What does this toxin surface ask of a nanobody?

Glu79 is the residue to notice first on this target: an acidic side chain on a strand, beside Tyr5 and Lys3, with greasy Leu34, Leu38 and Phe41 on the helices nearby. What should a binder place against such a mixture? The target is a RelE/ParE family toxin from the Bacteroidota/Chlorobiota group, the toxin half of a bacterial toxin-antitoxin system; the sequence may be one domain of it.

Target sequence: MLKVYLSPLAEKKLSLLLEFIEQQWAKKERDEFLQKVLNAFKRVATHPESCPKSDTFPNLFKCVVSKQTSFFYRFNSEELEIITVFDNRQDPHKIDSDIKKYFSQ

The binder is a nanobody, a single antibody domain that touches its target mainly through three loops, CDR1, CDR2 and CDR3. Residues are numbered sequentially along each chain.

Starting binder: QVQLVESGGGLVQAGGSLRLSCTASGRSYIIPDMAWFRQAPGKEREFLATVNLITGNTYYMDSVKGRFTISRDKGKNTVYLQMDSLKPEDTAVYYCTAKLLGQDIFSYWGQGTQVTVSS

Predicted complex (target, then binder):
């Protein structure tokens, strides 16, 4: 199982999603959401090629966690980096822009 | 690489209190669990308490339950150990440790911080 770590972009996006869910619902819903995301991270860390490659970013893979949530990742022989986490209903141009900006800095 | 750094150790009189802190820095690995251990001279390392950084759930050994409180800084890889009603037998080096996502053992350890409780 590869070691999983978050990019600074993913860390920020996940934190914002968790804060939003807790404010709109409750701590229970936040914790359940986070557990779903972490379970998906474990699955791709065990089977890194189990999700399709991104059409837009050919060096990245895209994993769908739920109807609402997906993430992009990349990996090598030792580690798996979560590039970003996002709500599937967000503007795709914004998601792509955030990723492009992350790799340009 | 994850680096764990403990702080807050020192000398305190029996009956006193001390608060230790531990921060994980470096690569932002997913760390679901952090814990405190201690080791007194000539003794084996003793588990004290653990906290799940995702849920906030805690677990304590009976020897410290009611006197020690483990807590976390929400949204950060930082934990605290509040130690109250300290006794001379609490004198030890206190270690912070972390378990990575999907692992069954604590893989990363700090250098430790000395706590000395005088009578």
């Amino acid at each position: 199982m590869l070691k999983v770590y978050l990019s600074p972009l993913a860390e920020k996006k996940l934190s914002l999603l968790l804060e939003f869910i807790e404010q709109q619902w409750a701590k229970k819903e936040r914790d359940e959401f986070l557990q779903k995301v972490l379970n998906a991270f474990k699955r791709v860390a065990t089977h890194p090629e189990s999700c399709p490659k991104s059409d837009t970013f050919p060096n990245l893979f895209k994993c769908v966690v739920s109807k609402q949530t997906s993430f992009f990742y990349r990996f090598n022989s030792e580690e798996l980096e979560i590039i970003t986490v996002f709500d599937n209903r967000q503007d795709p141009h914004k998601i792509d822009s955030d990723i492009k900006k992350y790799f340009s800095q | 690489q994850v680096q764990l750094v403990e702080s807050g150790g020192g000398l305190v009189q029996a009956g006193g209190s001390l608060r230790l802190s531990c921060t994980a820095s470096g690569r932002s690995y997913i760390i679901p669990d952090m814990a405190w251990f201690r080791q007194a001279p000539g003794k084996e390392r003793e588990f004290l308490a653990t906290v799940n950084l995702i849920t906030g759930n805690t677990y304590y050994m009976d020897s410290v339950k009611g006197r020690f409180t483990i807590s976390r800084d929400k949204g950060k890889n930082t934990v605290y150990l509040q130690m109250d009603s300290l006794k001379p037998e609490d004198t030890a080096v206190y270690y912070c440790t972390a378990k990575l996502l999907g692992q069954d053992i604590f893989s990363y350890w700090g250098q430790g911080t000395q706590v000395t409780v005088s009578s």

Every structure and every outcome described here is computed, not measured. In the starting model, the binder's Arg27 forms a salt bridge with the target's Glu79, Ile30 lies against Val4, Leu6, Leu38 and Phe41, and Ile54 covers Leu34 and Leu38. Each variant below is compared with the best design so far.

1. Problem: Ile54, in CDR2, rests on the target's Leu34 and Leu38. Would swapping the best design so far for the isoleucine 54 to alanine variant improve our predicted hit against the target?
Solution: No, a setback is predicted, and the starting design stays. The model gives no trustworthy placement for Ala54, so its contacts can't be read. Alanine is smaller, and probably offers the two leucines too little greasy surface.

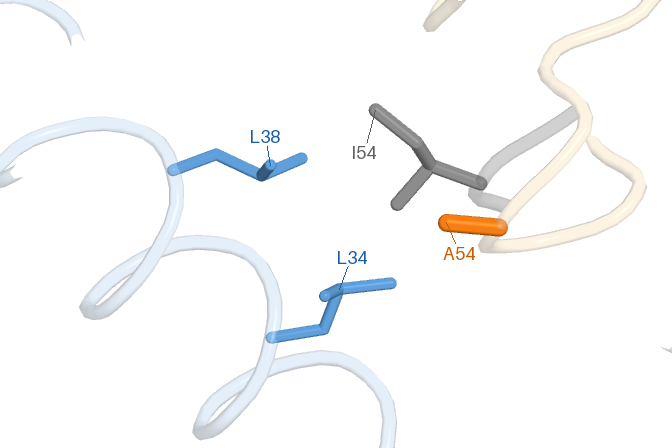
Isoleucine 54 to alanine, with the old side chain in gray, the new one in orange and the target's Leu34 and Leu38 in blue. In every panel, a dashed line is a polar contact in that particular model; the text counts only contacts that most of the models share.

2. Problem: Four mutations arrive together: serine 28 to tyrosine, isoleucine 30 to phenylalanine, leucine 101 to serine and tyrosine 108 to asparagine. In CDR1, Ser28 hydrogen-bonds with the target's Leu6, backbone to backbone, and with Glu11, while Ile30 pairs with Val4 by backbone and packs on Val4, Leu6, Leu38 and Phe41. In CDR3, Leu101 lies on Lys42 and Tyr108 hydrogen-bonds to Lys3. I'd be very thankful if you could tell me whether this variant loses or gains predicted affinity relative to the best design so far.
Solution: It loses predicted affinity, and the starting design stays. None of the four new residues can be placed with confidence. Serine is smaller and more polar than leucine, which may weaken position 101, but four mutations at once hide the cause.

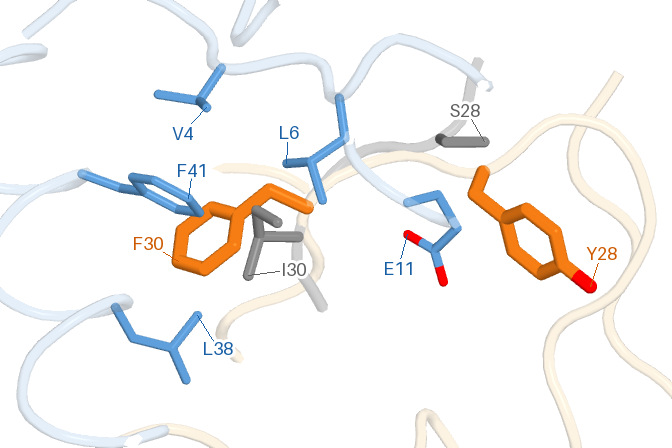
Isoleucine 30 to phenylalanine and serine 28 to tyrosine, with the target's Val4, Leu6, Glu11, Leu38 and Phe41.

3. Problem: Take serine 28 to methionine, tyrosine 29 to leucine, leucine 101 to glutamate and glycine 102 to glutamine. Ser28 and Leu101 have the contacts just described. Tyr29 packs on the target's Lys3, Tyr5 and Glu79 and hydrogen-bonds to Glu79; Gly102 only grazes Met1 and Lys42. Is this set of mutations an upgrade?
Solution: No, a predicted downgrade, so nothing is carried forward. The modelled interface is too uncertain to show what the new side chains touch. Glutamate might even be expected to suit Lys42 by charge, so the contacts leave this result unexplained.

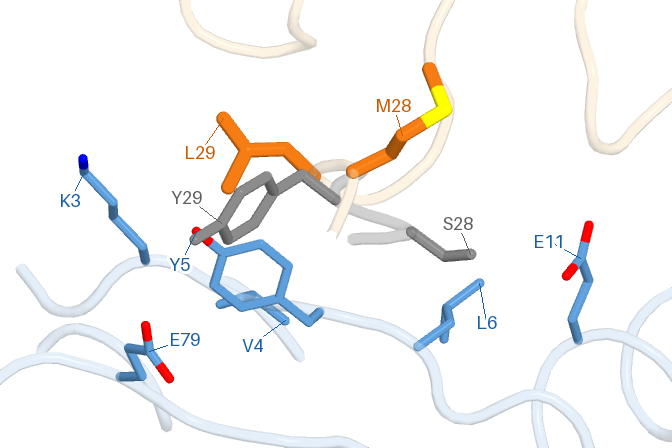
Tyrosine 29 to leucine and serine 28 to methionine, with the target's Lys3, Val4, Tyr5, Leu6, Glu11 and Glu79.

4. Problem: Now only two mutations: tyrosine 29 to glutamine, giving up an aromatic ring beside the target's Lys3, Tyr5 and Glu79, and glycine 102 to methionine, adding a long side chain near Met1 and Lys42. Could they boost the binder's predicted avidity for the target?
Solution: No, they likely reduce binding, and the starting design still stands. Again the model commits to no clear position for either residue. Nothing in the old contacts says which mutation is at fault.

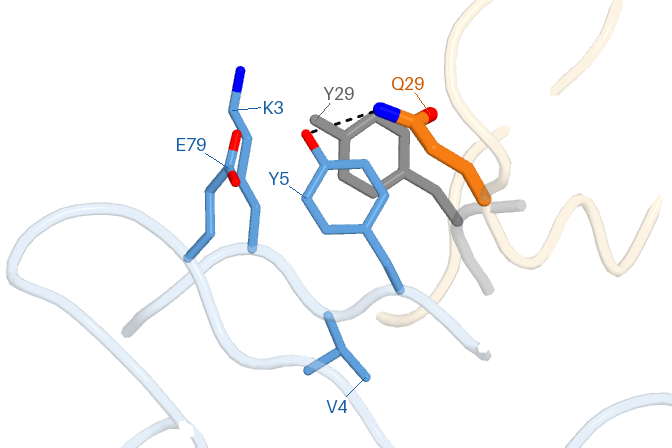
Tyrosine 29 to glutamine, with the target's Lys3, Val4, Tyr5 and Glu79.

5. Problem: Tyrosine 29 to glutamine returns, this time beside isoleucine 54 to phenylalanine. Tyr29 has its contacts with Lys3, Tyr5 and Glu79; Ile54 sits on the target's Leu34 and Leu38. Is this binder improved by the pair?
Solution: It appears so, and by a large predicted margin; both mutations are carried forward. The pose shifts. Phe54 now covers Leu6, Leu14, Leu34 and Leu38, while Gln29 keeps Lys3 and Tyr5. Ile30 gains Tyr5, and Thr55 and Asn57 both reach Arg30. The price is Arg27's hydrogen bond to Tyr5 and both of Ser28's. Phe54's larger greasy ring probably helps among the leucines, though the pair isn't separated.

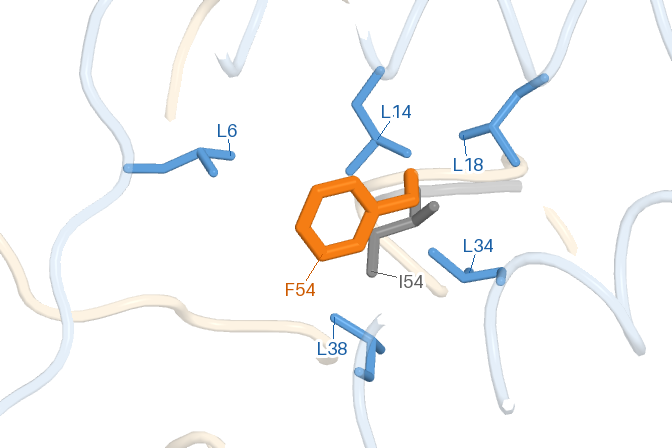
Isoleucine 54 to phenylalanine, the old binder laid onto the new pose, with the target's Leu6, Leu14, Leu18, Leu34 and Leu38.

6. Problem: Ser28 now merely brushes the target's Tyr5, and Phe54 spans four leucines. Would swapping the best design so far for the serine 28 to leucine, phenylalanine 54 to valine variant improve our predicted hit?
Solution: No, a severe predicted setback, and Ser28 and Phe54 stay. No reliable contacts emerge for either newcomer. Valine is smaller than phenylalanine and likely covers less of the leucine patch, though Leu28 may share the blame.

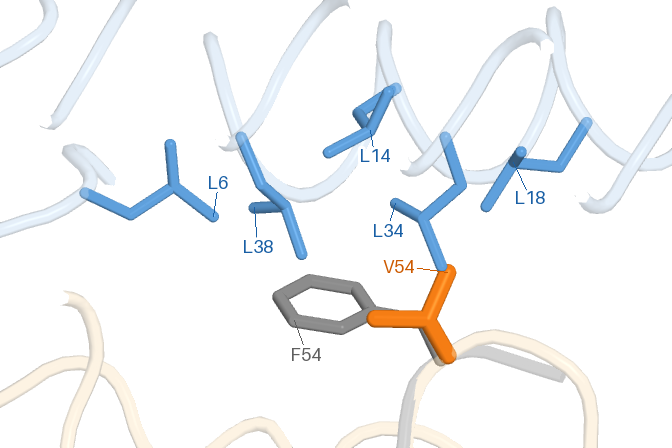
Phenylalanine 54 to valine, the variant laid onto the earlier design's pose, with the target's Leu6, Leu14, Leu18, Leu34 and Leu38.

7. Problem: Consider serine 28 to asparagine, glutamine 29 to arginine, isoleucine 30 to arginine and leucine 101 to glutamate. Ser28 has its light touch on Tyr5, and Gln29 packs on Lys3 and Tyr5. Ile30 holds Val4 by backbone and packs on Val4, Tyr5, Leu6 and Phe41; Leu101 packs on Met1, Val4, Leu38, Phe41 and Lys42. I'd be very thankful to know whether this variant loses or gains predicted affinity.
Solution: It loses predicted affinity, and the best design so far is unchanged. The binder adopts a different pose, in which none of the four positions keeps a steady contact with the target. Charged side chains probably suit the greasy surroundings of 30 and 101 poorly.

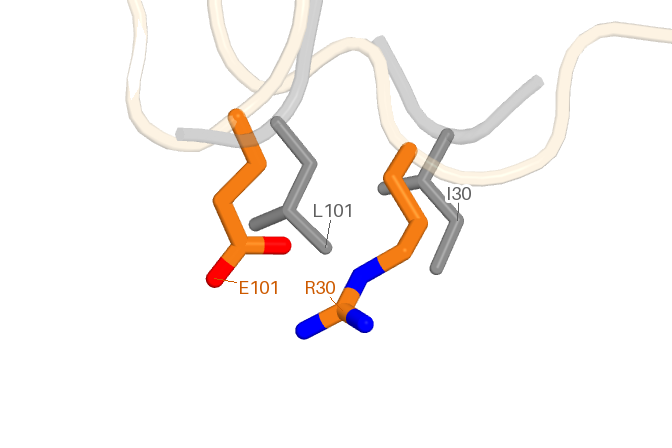
Leucine 101 to glutamate and isoleucine 30 to arginine, the old binder laid onto the new pose, with no target residue close enough to be drawn.

8. Problem: Thr55, in CDR2, packs on the target's Arg30. Is threonine 55 to isoleucine, made alone, an upgrade?
Solution: No, a steep predicted downgrade; Thr55 stays. Yet Ile55 is modelled touching more than threonine did: Leu18, Arg30, Asp31 and Leu34. The contacts don't explain the loss, a reminder that more contact need not mean better predicted binding.

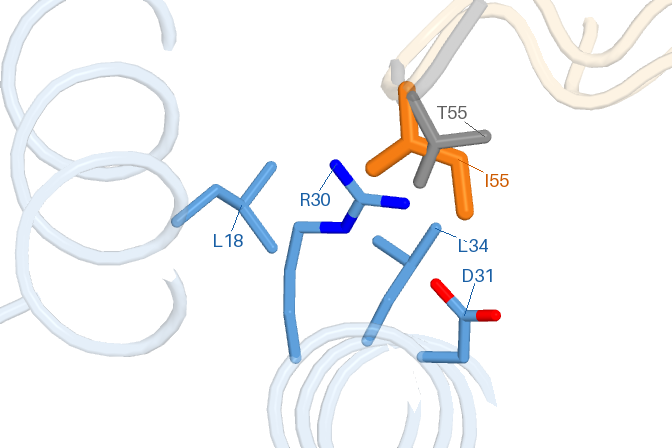
Threonine 55 to isoleucine, with the target's Leu18, Arg30, Asp31 and Leu34.

9. Problem: Gly102, in CDR3, has only a faint contact with the target's Lys42. Could glycine 102 to methionine, now on its own, boost the binder's predicted avidity?
Solution: Yes, it likely boosts binding, and Met102 is carried forward. It packs on Met1, Val4, Lys42 and Ala45, while neighboring Leu101 lets go of Met1. A long, greasy side chain where glycine has none probably fills space. The same mutation accompanies a loss in variant 4, where residue 54 is still isoleucine, so its value may depend on the surroundings.

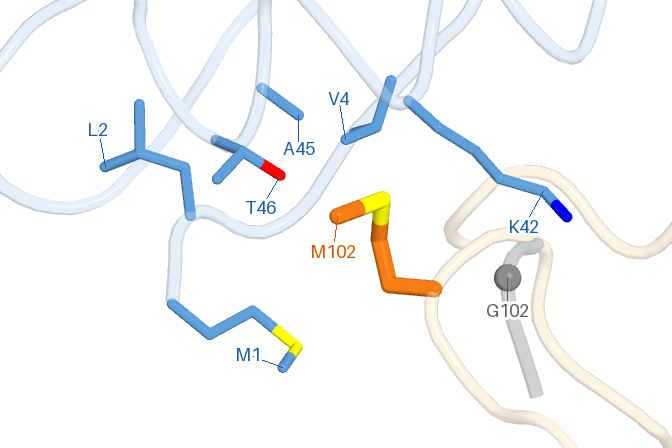
Glycine 102 to methionine, with the target's Met1, Leu2, Val4, Lys42, Ala45 and Thr46.

10. Problem: Isoleucine 30 to leucine comes with threonine 55 to isoleucine. Ile30 has its backbone bond to the target's Val4 and packs on Val4, Tyr5, Leu6 and Phe41; Thr55 packs on Arg30. Is this binder improved by the two?
Solution: It appears not; predicted binding worsens, and both old residues stay. Leu30 keeps everything but Tyr5, and Ile55 again reaches Leu18, Arg30, Asp31 and Leu34. Leu101 loses Lys42, which may contribute, but the contacts don't settle the matter.

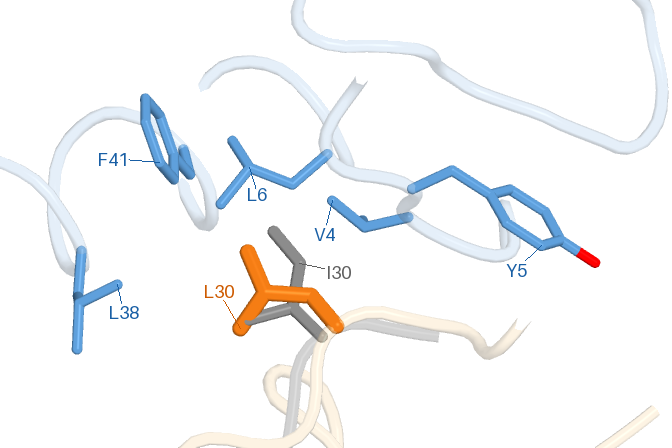
Isoleucine 30 to leucine, with the target's Val4, Tyr5, Leu6, Leu38 and Phe41.

11. Problem: Asn57, in CDR2, hydrogen-bonds to the target's Arg30 and Asp31, and Thr55 packs on that same Arg30. Would swapping the best design so far for the threonine 55 to leucine, asparagine 57 to glutamine variant improve our predicted hit?
Solution: No, a large predicted setback, so Thr55 and Asn57 remain. The computed placement is too vague to trace new contacts. Glutamine is longer than asparagine and may not preserve the polar contacts, but the two mutations can't be told apart.

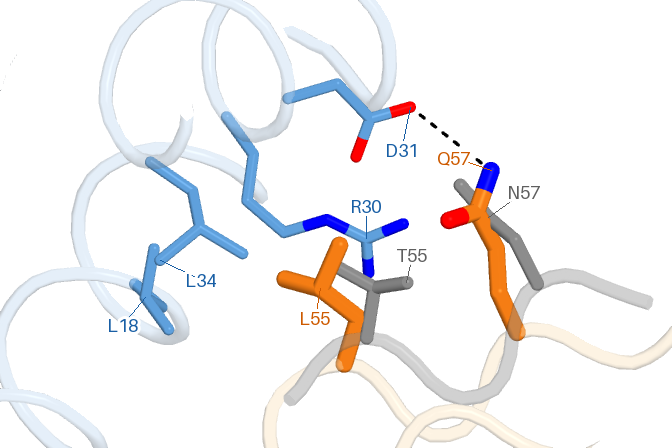
Threonine 55 to leucine and asparagine 57 to glutamine, with the target's Leu18, Arg30, Asp31 and Leu34.

12. Problem: Gln29 packs on the target's Lys3 and Tyr5, next to Ile30 with its contacts to Val4, Tyr5, Leu6 and Phe41. I'd be very thankful if you could tell me whether the glutamine 29 to methionine, isoleucine 30 to tryptophan variant loses or gains predicted affinity.
Solution: It loses predicted affinity, heavily, and neither mutation is kept. The model can't say with any assurance where the new pair sits. Tryptophan is far bulkier than isoleucine and may simply be too large here.

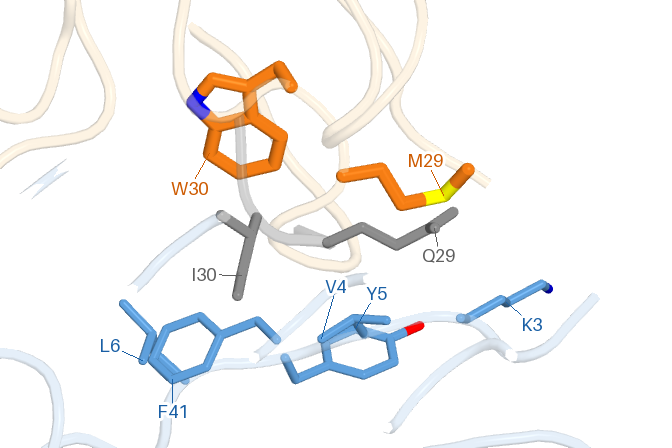
Isoleucine 30 to tryptophan and glutamine 29 to methionine, the variant laid onto the earlier design's pose, with the target's Lys3, Val4, Tyr5, Leu6 and Phe41.

13. Problem: Two aromatic rings are offered: glutamine 29 to phenylalanine, beside the target's Lys3 and Tyr5, and threonine 55 to tyrosine, beside Arg30. Is the pair an upgrade?
Solution: No, a marked predicted downgrade; Gln29 and Thr55 stay. No dependable picture of the new contacts results. Crowding by two larger side chains is possible, but unproven.

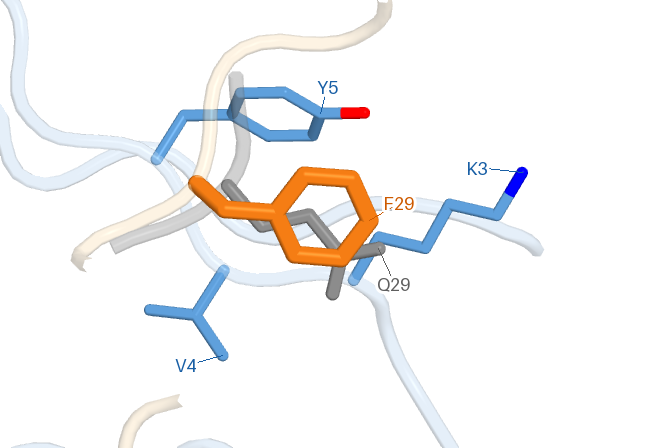
Glutamine 29 to phenylalanine, with the variant laid onto the earlier design's pose and the target's Lys3, Val4 and Tyr5 drawn.

14. Problem: Phe54 lies among the target's Leu6, Leu14, Leu34 and Leu38, and Leu101 on Leu38, Phe41 and Lys42. Could phenylalanine 54 to tryptophan with leucine 101 to threonine boost predicted avidity?
Solution: No, it likely reduces binding, and strongly; both old residues stay. The new side chains have no well-defined place in the model. Threonine is smaller and more polar than leucine, so it may serve the greasy neighbors less well, though Trp54 could equally be responsible.

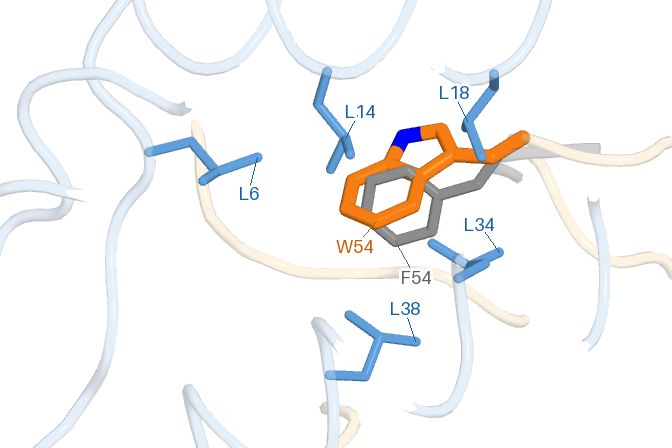
Phenylalanine 54 to tryptophan, with the target's Leu6, Leu14, Leu18, Leu34 and Leu38.

15. Problem: Four mutations again: aspartate 33 to tyrosine in CDR1, leucine 53 to tryptophan and threonine 55 to isoleucine in CDR2, and glutamine 103 to aspartate in CDR3. Only Thr55 has a steady contact, with the target's Arg30. Is this binder improved?
Solution: It appears so, by a plain predicted margin, and all four are carried forward. Ile55 packs on Leu18, Arg30, Asp31 and Leu34; the other three still touch nothing steadily. The framework's Lys74 exchanges a salt bridge with Glu19 for a hydrogen bond to Ser15. Ile55 fares badly in variants 8 and 10, so its new companions probably matter, but the contacts don't show how.

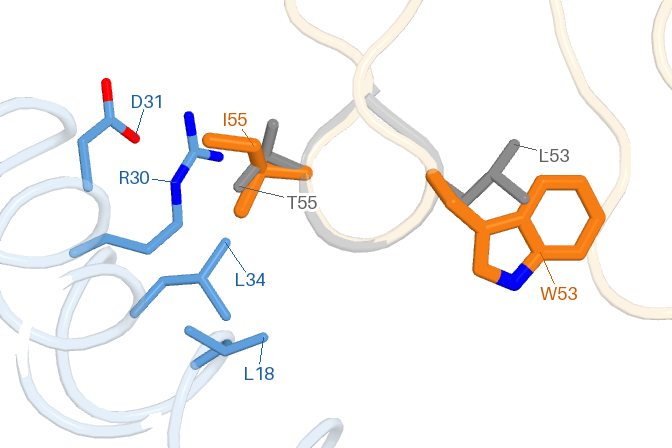
Threonine 55 to isoleucine and leucine 53 to tryptophan, with the target's Leu18, Arg30, Asp31 and Leu34.

16. Problem: Isoleucine 30 to leucine returns, with leucine 100 to proline in CDR3. Ile30 contacts the target's Val4, Tyr5, Leu6 and Phe41; Leu100 has no steady contact. Would swapping the best design so far for this variant improve our predicted hit?
Solution: Yes, a plain predicted improvement, and both are carried forward. Leu30 keeps the backbone bond to Val4 and packs on Val4, Leu6, Leu38 and Phe41, giving up Tyr5. Leu101 gains Val4, and Pro100 stays clear of the target. Leucine retains the greasy character this spot seems to favor, but the share owed to Pro100 is unknown.

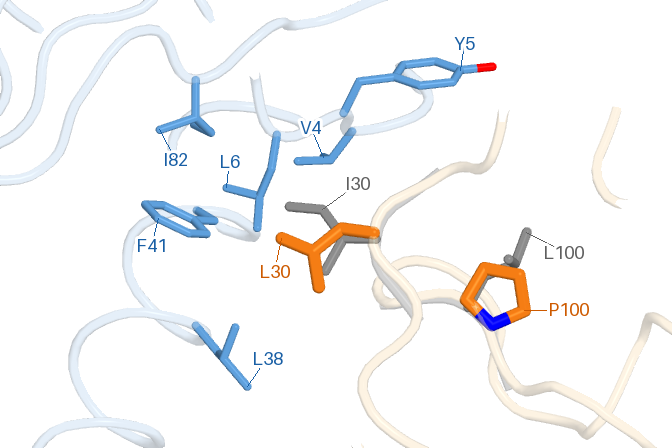
Isoleucine 30 to leucine and leucine 100 to proline, with the target's Val4, Tyr5, Leu6, Leu38, Phe41 and Ile82.

This last variant is the best overall, predicted to be far better than the starting design. It carries Gln29, Leu30, Tyr33, Trp53, Phe54, Ile55, Pro100, Met102 and Asp103.

Final binder: QVQLVESGGGLVQAGGSLRLSCTASGRSQLIPYMAWFRQAPGKEREFLATVNWFIGNTYYMDSVKGRFTISRDKGKNTVYLQMDSLKPEDTAVYYCTAKPLMDDIFSYWGQGTQVTVSS

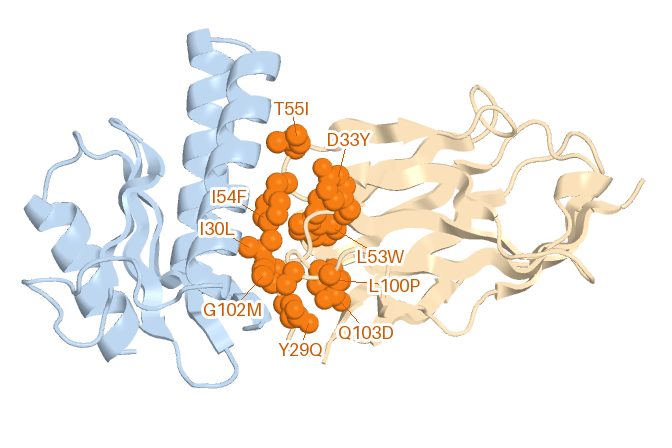
The whole final complex, target in pale blue and binder in pale orange, with side chains that differ from the start shown as orange spheres.

So what does this target want from a binder? The predictions favor a greasy core with a few polar anchors at its edge. At position 54, phenylalanine looks best among the target's leucines; alanine, valine and tryptophan all accompany losses, though only alanine is tested alone. At position 30, a medium-sized greasy residue is favored, isoleucine or leucine, over phenylalanine, tryptophan or arginine. At position 101, leucine is worth keeping: serine, threonine and glutamate each appear only in losing variants, always with other mutations. At 102, methionine is favored once Phe54 is present.

Position 55 calls for caution, since isoleucine loses in two settings and belongs to a winning set in a third. Around the edge, Arg27 keeps its salt bridge with the target's Glu79, Asn57 its hydrogen bonds to Arg30 and Asp31, and Gln29 its place on Lys3 and Tyr5. What to avoid, then? Charge in the greasy center, side chains too small or too bulky at 54, and judging any mutation without its neighbors.